# Mutating a Nanobody Against a DUF5319 Protein

The target is a DUF5319 domain-containing protein from Umezawaea.

Target sequence: MAEPEEDHEHPELGDEERAELVGDLSDLAVYQALLEPGGVRGIVVDCGECEEPHFHDWALLRASLEQLLHDGRMRPHEPAYDPDPSSYVTWEYCRGYADGVTASEEAR

Starting nanobody, numbered sequentially rather than by an antibody scheme: QVQLVETGGGLVQPGGSLRLSCTASGYNIFIFSNNWVRQAPGKGLEWLSGIGGIFGSKYYVDSVKGRFTISRDNAKNTLYLQMNSLQPDDTAVYFCARSGPRRPGEDLDYWGQGTQVTVSS

The predicted pose of the binder on its target:
Amino acid sequence: MAEPEEDHEHPELGDEERAELVGDLSDLAVYQALLEPGGVRGIVVDCGECEEPHFHDWALLRASLEQLLHDGRMRPHEPAYDPDPSSYVTWEYCRGYADGVTASEEAR
Amino acid sequence: QVQLVETGGGLVQPGGSLRLSCTASGYNIFIFSNNWVRQAPGKGLEWLSGIGGIFGSKYYVDSVKGRFTISRDNAKNTLYLQMNSLQPDDTAVYFCARSGPRRPGEDLDYWGQGTQVTVSS
Repeated sequence: MAEPEEDHEHPELGDEERAELVGDLSDLAVYQALLEPGGVRGIVVDCGECEEPHFHDWALLRASLEQLLHDGRMRPHEPAYDPDPSSYVTWEYCRGYADGVTASEEAR
Repeated sequence: QVQLVETGGGLVQPGGSLRLSCTASGYNIFIFSNNWVRQAPGKGLEWLSGIGGIFGSKYYVDSVKGRFTISRDNAKNTLYLQMNSLQPDDTAVYFCARSGPRRPGEDLDYWGQGTQVTVSS
């Protein structure tokens, strides 16, 4: 039973896809470092299939992306149990925050 | 081989709704950014909406915010555009297109053939 789907339906990620995921993992590490001390617990994502927001704690999201990078299988939703929505931000928010910090540091 | 195929266009009355679909092959839509762009008769290309890679951040041009909703379905490798409150000036050919790195709307490298949407009484 072990992963016959991966052999037939989900070929290994190409170089371009791997590079994108490595970039996402690097960015995620930066975002967690910048935002977790202020109380942000992770990222909120809109799910296209269920049309509901999904709240992902930092560590679980990292593990999911690392697994995607290693085996090429896209995992379904892994939402936090009973999330406080105020503790989660969008990926775009993280990017804007991190860009702002970088710009401030470069101006010094 | 990357391919994008749009479906779901058609004729609709003002105030009506349509849902466009874009089925991708040759790549995983959840890793790259994906976009909807339209071209009205005699006009240039207008970017409408994009959805970012794995994190799914959604972006809209101001003129469609609140009326159009972008979404995607991992199992079907398919991008959607739900269009509500359609008006005659939404008449256009609608394309889906893949973006390069982390920002929708930039470096659109692969395009579908387009699907016609006509809003008329």

Every structure and binding outcome here is a computed prediction, not a measurement.

## Asn28→Arg

Q: The binder's Asn28, in CDR1, hydrogen-bonds to target Glu17. Which binds more strongly, the start or Asn28→Arg?

A: The mutant is predicted to be far stronger and becomes the template, the best design so far. Arg28 keeps a backbone hydrogen bond to Glu17, adds a salt bridge to it, and reaches target Leu13 and the Pro11 backbone. Length and positive charge likely suit this acidic patch.

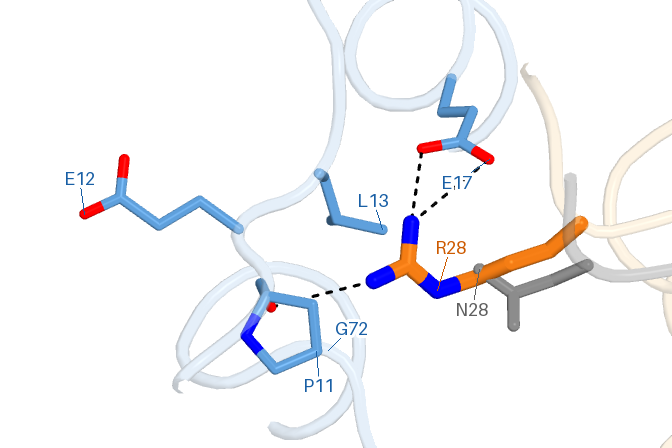
Asn28→Arg, with the old side chain gray, the new one orange, and target residues including Pro11, Leu13 and Glu17 blue. Here and below, any dashes link polar atoms that lie close in one sampled model; only those that persist from model to model count as bonds in the text.

## Phe55→Tyr

Q: Phe55, in CDR2, rests against target Ile43, Val45, Leu61 and Trp91. Does Phe55→Tyr impair binding?

A: No, predicted binding is about the same, and the template stays. The binder shifts, placing Tyr55 against target Val45, Cys47, His56, Leu61 and His77. New backbone hydrogen bonds to target Gly48 may offset contacts lost elsewhere.

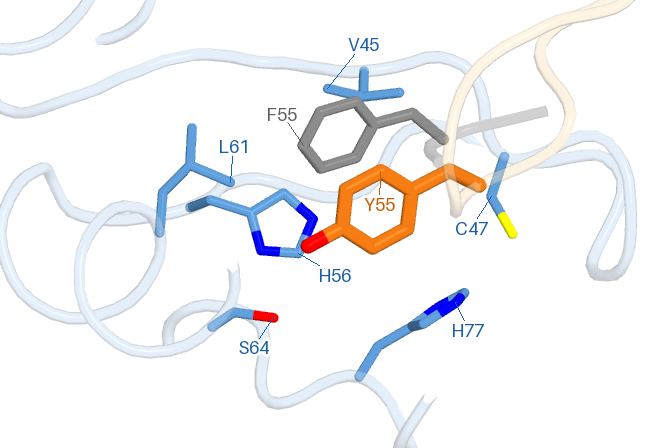
Phe55→Tyr near target Val45, His56 and Leu61, with the old binder overlaid on the new pose.

## Phe32→Asn

Q: Phe32, in CDR1, lies along a target helix at Glu16, Glu17 and Glu20. Is Phe32→Asn a stronger or weaker binder than the template?

A: A much weaker one, by prediction. Asn32 only grazes Glu20, and is probably too small and polar to cover the glutamates' carbon stems.

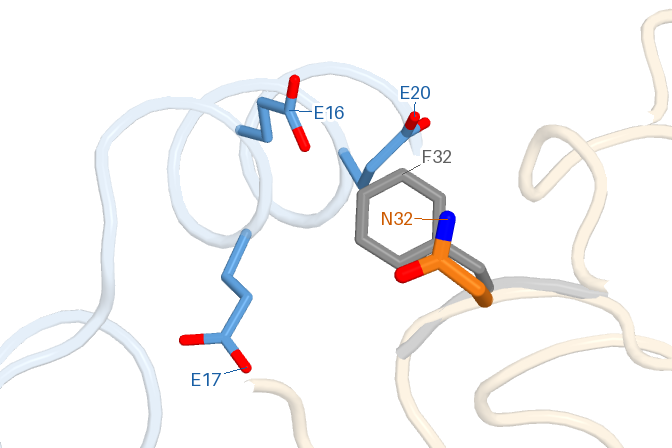
Phe32→Asn beside target Glu16, Glu17 and Glu20.

## Phe30→His

Q: Phe30, in CDR1, contacts target Leu68. How does Phe30→His rank against the template?

A: The template is predicted to bind more strongly. His30 meets target Met74 instead, and binder Arg103 loses its salt bridge to target Asp99. A polar ring may suit these greasy neighbors less well.

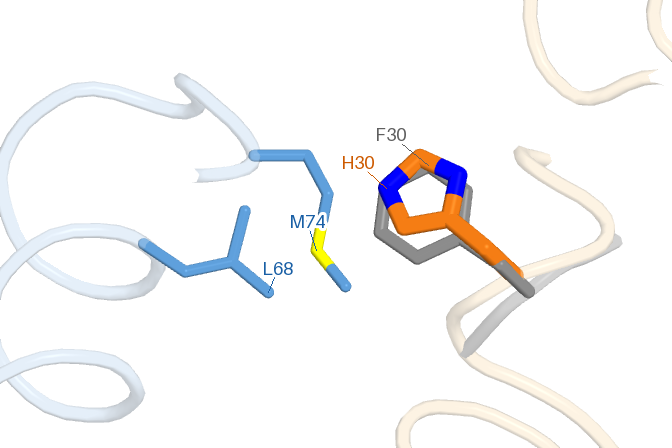
Phe30→His with target Leu68 and Met74.

## Ile31→Gln + Gly56→Ser

Q: Ile31, in CDR1, nestles against target Glu17, Glu20 and Leu21, while CDR2's Gly56 skims target Asp46. Does Ile31→Gln + Gly56→Ser hurt binding?

A: Yes, predicted binding falls sharply, and no reliable pose emerges. Losing hydrophobic packing at 31 is a plausible cause, but the two mutations cannot be separated here.

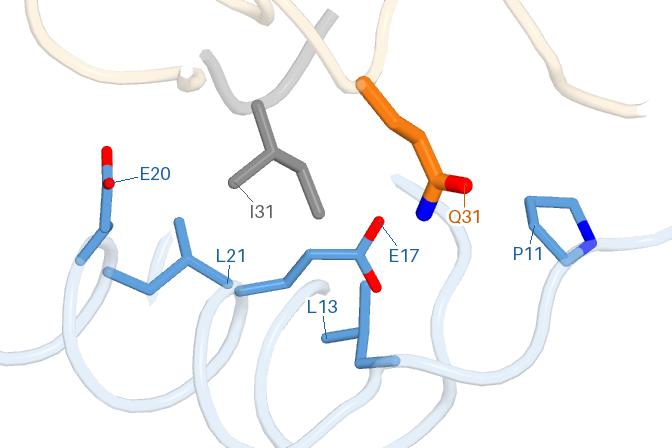
Ile31→Gln near target Glu17, Glu20 and Leu21.

## Pro101→Tyr

Q: Pro101, in CDR3, just brushes target Glu20. Does Pro101→Tyr make a stronger binder or a weaker one?

A: Neither; modelled binding is equivalent, so proline stays. Tyr101 contacts target Asp24, and its backbone hydrogen-bonds to Glu20. The contacts don't explain why this brings no gain.

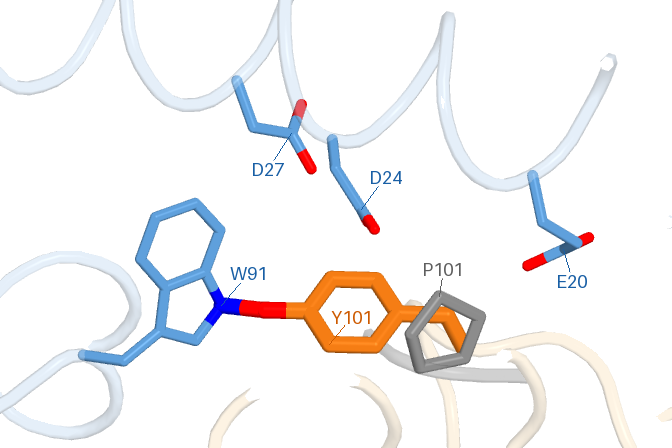
Pro101→Tyr with target Glu20, Asp24, Asp27 and Trp91.

## Arg103→Ser

Q: Arg103, in CDR3, pairs with target Asp99 and leans on target Arg95 despite their like charges. Which binds better, Arg103→Ser or the template?

A: The prediction favors the template. Ser103 hardly reaches Arg95 and loses the salt bridge, which seemingly outweighs any relief from repulsion.

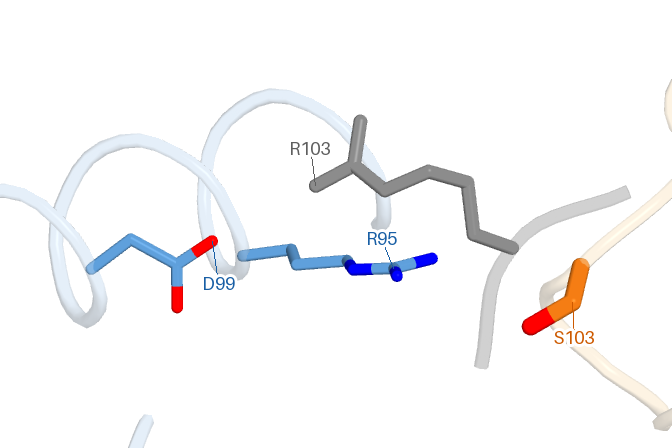
Arg103→Ser beside target Arg95 and Asp99.

## Arg28→Tyr

Q: The binder's Arg28 engages target Pro11, Leu13 and Glu17. Does Arg28→Tyr impair binding?

A: Yes, severely in the prediction, which cannot place the binder with confidence. Tyrosine cannot form the Glu17 salt bridge, and its rigid ring may fit poorly where a flexible chain lay.

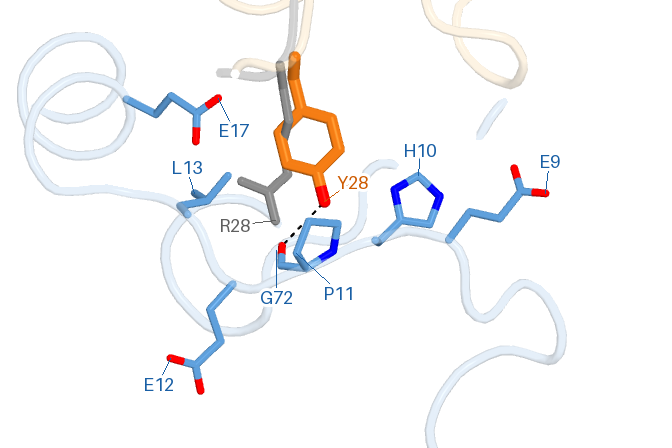
Arg28→Tyr near target Pro11, Leu13 and Glu17.

## Arg98→Gly

Q: Arg98, at the base of CDR3, forms a salt bridge with target Glu16. Is Arg98→Gly stronger or weaker than the template?

A: Weaker, as computed. Gly98 makes no lasting target contact. Binder Tyr110 picks up a hydrogen bond to Glu16, probably a poor substitute for the charge pair, and binder Arg103 loses its contacts.

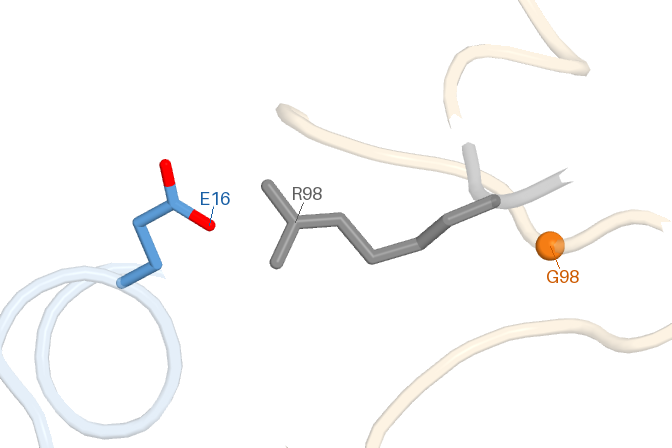
Arg98→Gly with target Glu16.

## Ile31→Arg

Q: The binder's Ile31 sits against the target helix at Glu17, Glu20 and Leu21. How does Ile31→Arg compare with the template?

A: The template is predicted to be far stronger, and the mutant has no dependable pose. Despite the nearby glutamates, this spot seems to need compact hydrophobic packing more than an opposite charge.

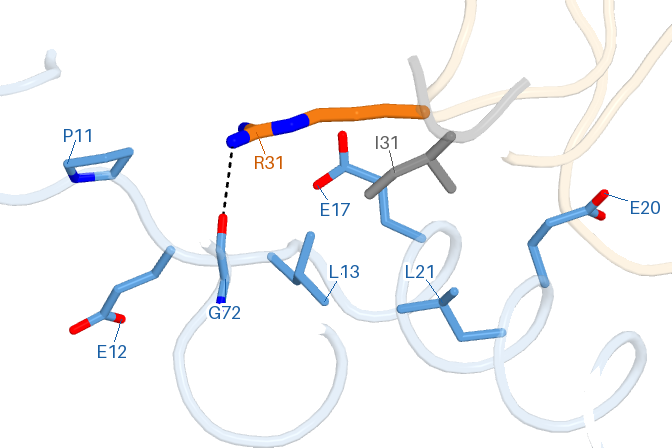
Ile31→Arg near target Glu17, Glu20 and Leu21.

## Ile31→Arg + Arg102→Gln

Q: The binder's Ile31 contacts that helix, while CDR3's Arg102 pairs with target Asp27 and hydrogen-bonds through its backbone to target Arg95. Does Ile31→Arg + Arg102→Gln weaken binding?

A: Yes, a large loss is predicted, with no trustworthy pose. Ile31→Arg does this alone, so the effect of Gln102 remains unknown.

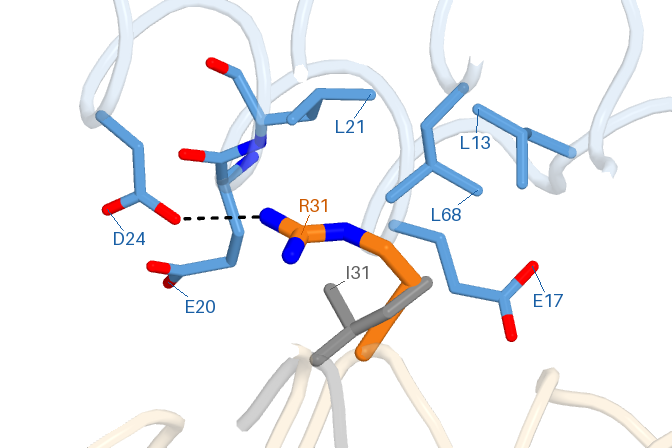
Ile31→Arg in the double mutant, with target Glu17, Glu20, Leu21 and Asp24.

## Ile31→Ser

Q: The binder's Ile31 covers target Leu21, Glu17 and Glu20. Is Ile31→Ser a stronger binder or a weaker one?

A: Far weaker by prediction, again without a settled pose. With small polar and long charged replacements both faring badly, isoleucine's hydrophobic shape is probably what matters.

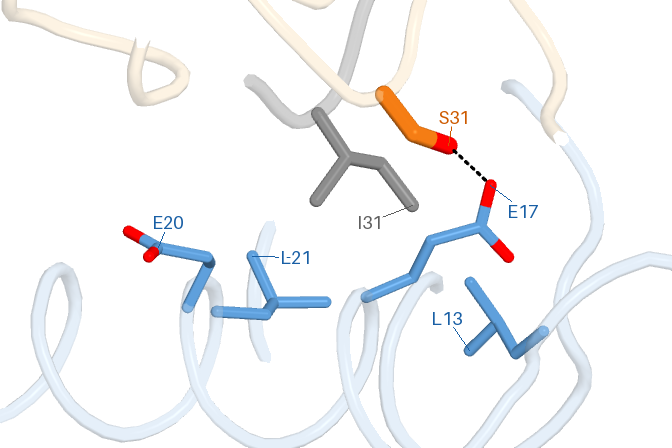
Ile31→Ser beside target Leu13, Glu17, Glu20 and Leu21.

## Gly100→His

Q: Gly100, in CDR3, lightly touches target Glu20. Which binds more strongly, Gly100→His or the template?

A: The template, as modelled. His100 still only skims Glu20, while binder Arg28 and Ser57 lose hydrogen bonds and binder Arg103 loses its salt bridge. The loop may need glycine's small size or flexibility.

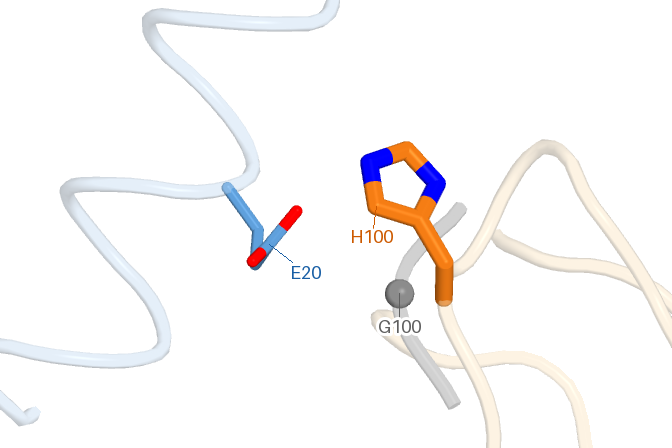
Gly100→His with target Glu20.

## Phe32→Ile

Q: The binder's Phe32 spans target Glu16, Glu17 and Glu20. Does Phe32→Ile impair binding?

A: No, it improves predicted binding and becomes the template. Ile32 holds on to Glu16 and Glu17. Binder Arg102 gains contacts with target Gly23 and the Glu20 backbone, although binder Arg103 loses its salt bridge. A smaller, still hydrophobic side chain may let CDR3 settle against the helix.

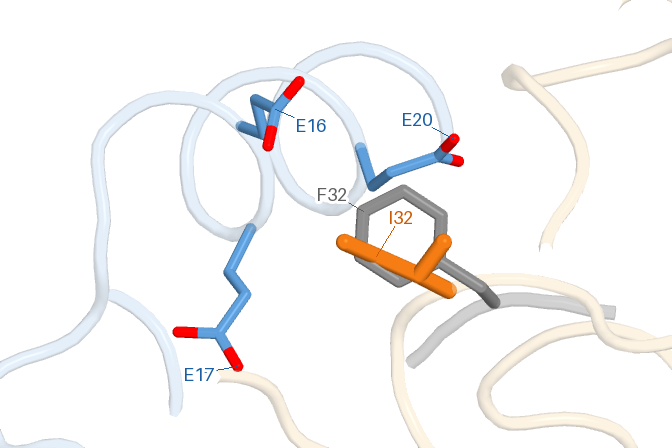
Phe32→Ile beside target Glu16, Glu17 and Glu20.

## Tyr27→Arg + Phe55→Leu

Q: CDR1's Tyr27 touches target Glu17, and CDR2's Phe55 touches target Leu61 and Trp91. Is Tyr27→Arg + Phe55→Leu stronger or weaker than the new template?

A: Much weaker in the prediction, with no reliable placement. Either aromatic ring, or both, may supply packing that the replacements cannot.

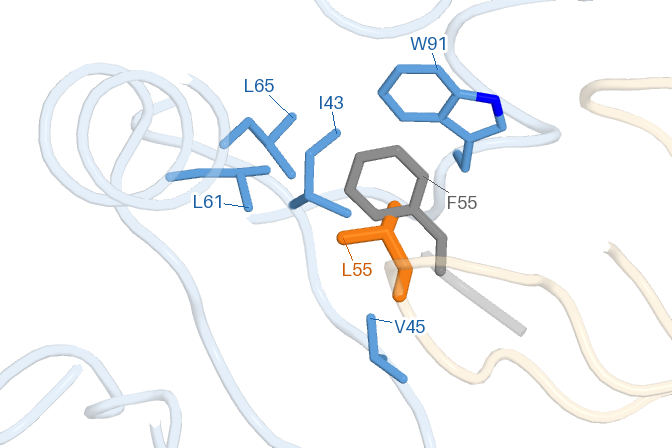
Phe55→Leu near target Ile43, Leu61 and Trp91.

## Ser33→Ile

Q: Ser33, in CDR1, makes no consistent target contact. How does Ser33→Ile rank against the template?

A: The template is expected to bind more strongly. Ile33 only grazes target Glu20, and binder Arg28 gains a hydrogen bond to the backbone of target Glu12. These contacts don't explain the loss.

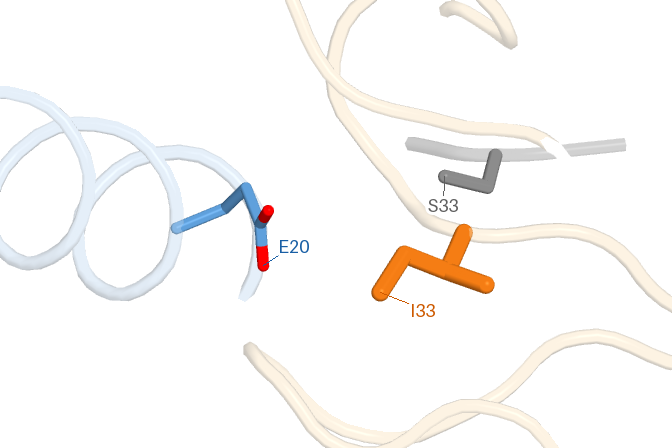
Ser33→Ile with target Glu20.

## Ile32→Leu + Ile54→Tyr

Q: CDR1's Ile32 contacts target Glu16 and Glu17, and CDR2's Ile54 contacts target Leu21, Leu65 and Leu68. Does Ile32→Leu + Ile54→Tyr hurt binding?

A: No, predicted binding improves, and both mutations enter the template. Leu32 adds target Glu20, while Tyr54 trades Leu21 for target Leu61 and Met74. Fuller packing is a likely reason, though neither mutation can be credited alone.

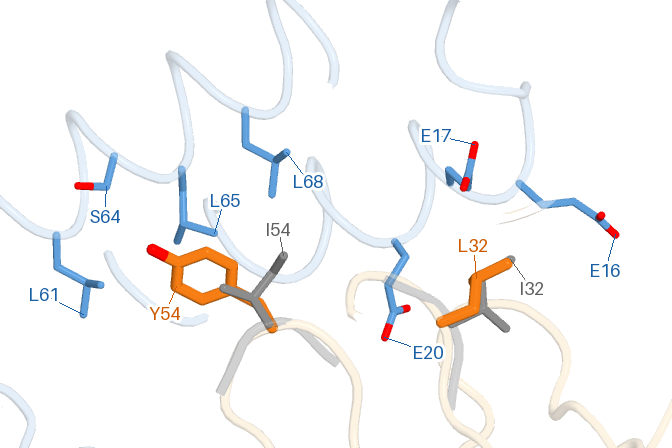
Ile32→Leu + Ile54→Tyr with target Glu16, Glu17, Glu20, Leu61, Leu65 and Leu68.

## Leu32→Phe

Q: The binder's Leu32 lies against target Glu16, Glu17 and Glu20. Does Leu32→Phe give a stronger binder or a weaker one?

A: A weaker one, as computed, so leucine stays. Phe32 touches the same glutamates, but binder Ile31 loses a contact with target Leu68. The bulkier ring may hold CDR1 slightly out of place.

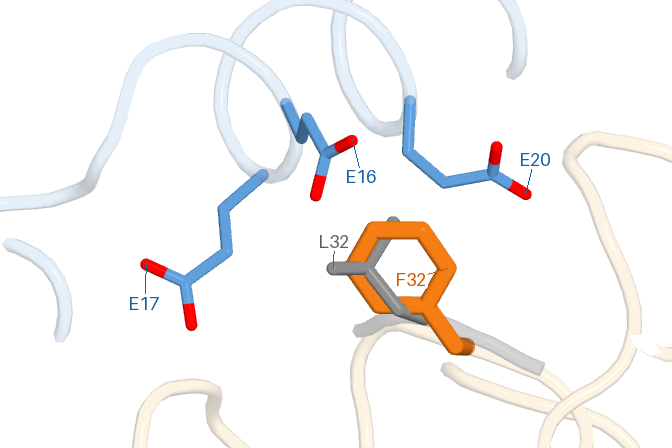
Leu32→Phe beside target Glu16, Glu17 and Glu20.

## What this target wants

The best design carries Asn28→Arg + Phe32→Leu + Ile54→Tyr. It is predicted to bind far more strongly than the start, with moderate confidence in the modelled interface.

Final sequence: QVQLVETGGGLVQPGGSLRLSCTASGYRIFILSNNWVRQAPGKGLEWLSGIGGYFGSKYYVDSVKGRFTISRDNAKNTLYLQMNSLQPDDTAVYFCARSGPRRPGEDLDYWGQGTQVTVSS

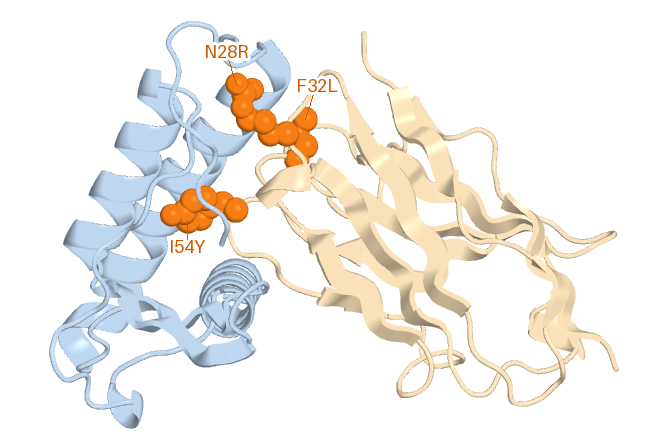
The final complex, with the target pale blue, the binder pale orange, and side chains that differ from the start as orange spheres.

The predictions favor arginines along the target's acidic helix: binder Arg28 pairs with Glu17, Arg98 with Glu16, and Arg102 with Glu20, Asp24 and Asp27. The same helix also calls for aliphatic packing, from isoleucine at binder position 31 and leucine or isoleucine at 32. The binder's aromatic Phe30, Tyr54 and Phe55 cover a hydrophobic target surface that includes Leu61, Leu65, Leu68, Met74 and Trp91. Tyrosine is tolerated at binder positions 55 and 101, without a gain.

On the binder, the predictions argue against polar or charged residues at 31, histidine at 30, asparagine at 32, extra bulk at 33 or 100, and giving up the arginines at 28 and 98. Serine at 103 is also disfavored where tried, although Arg103 makes no steady contact in the final complex. Acidic as this target is, positive charge appears to help only where it leaves the hydrophobic packing intact.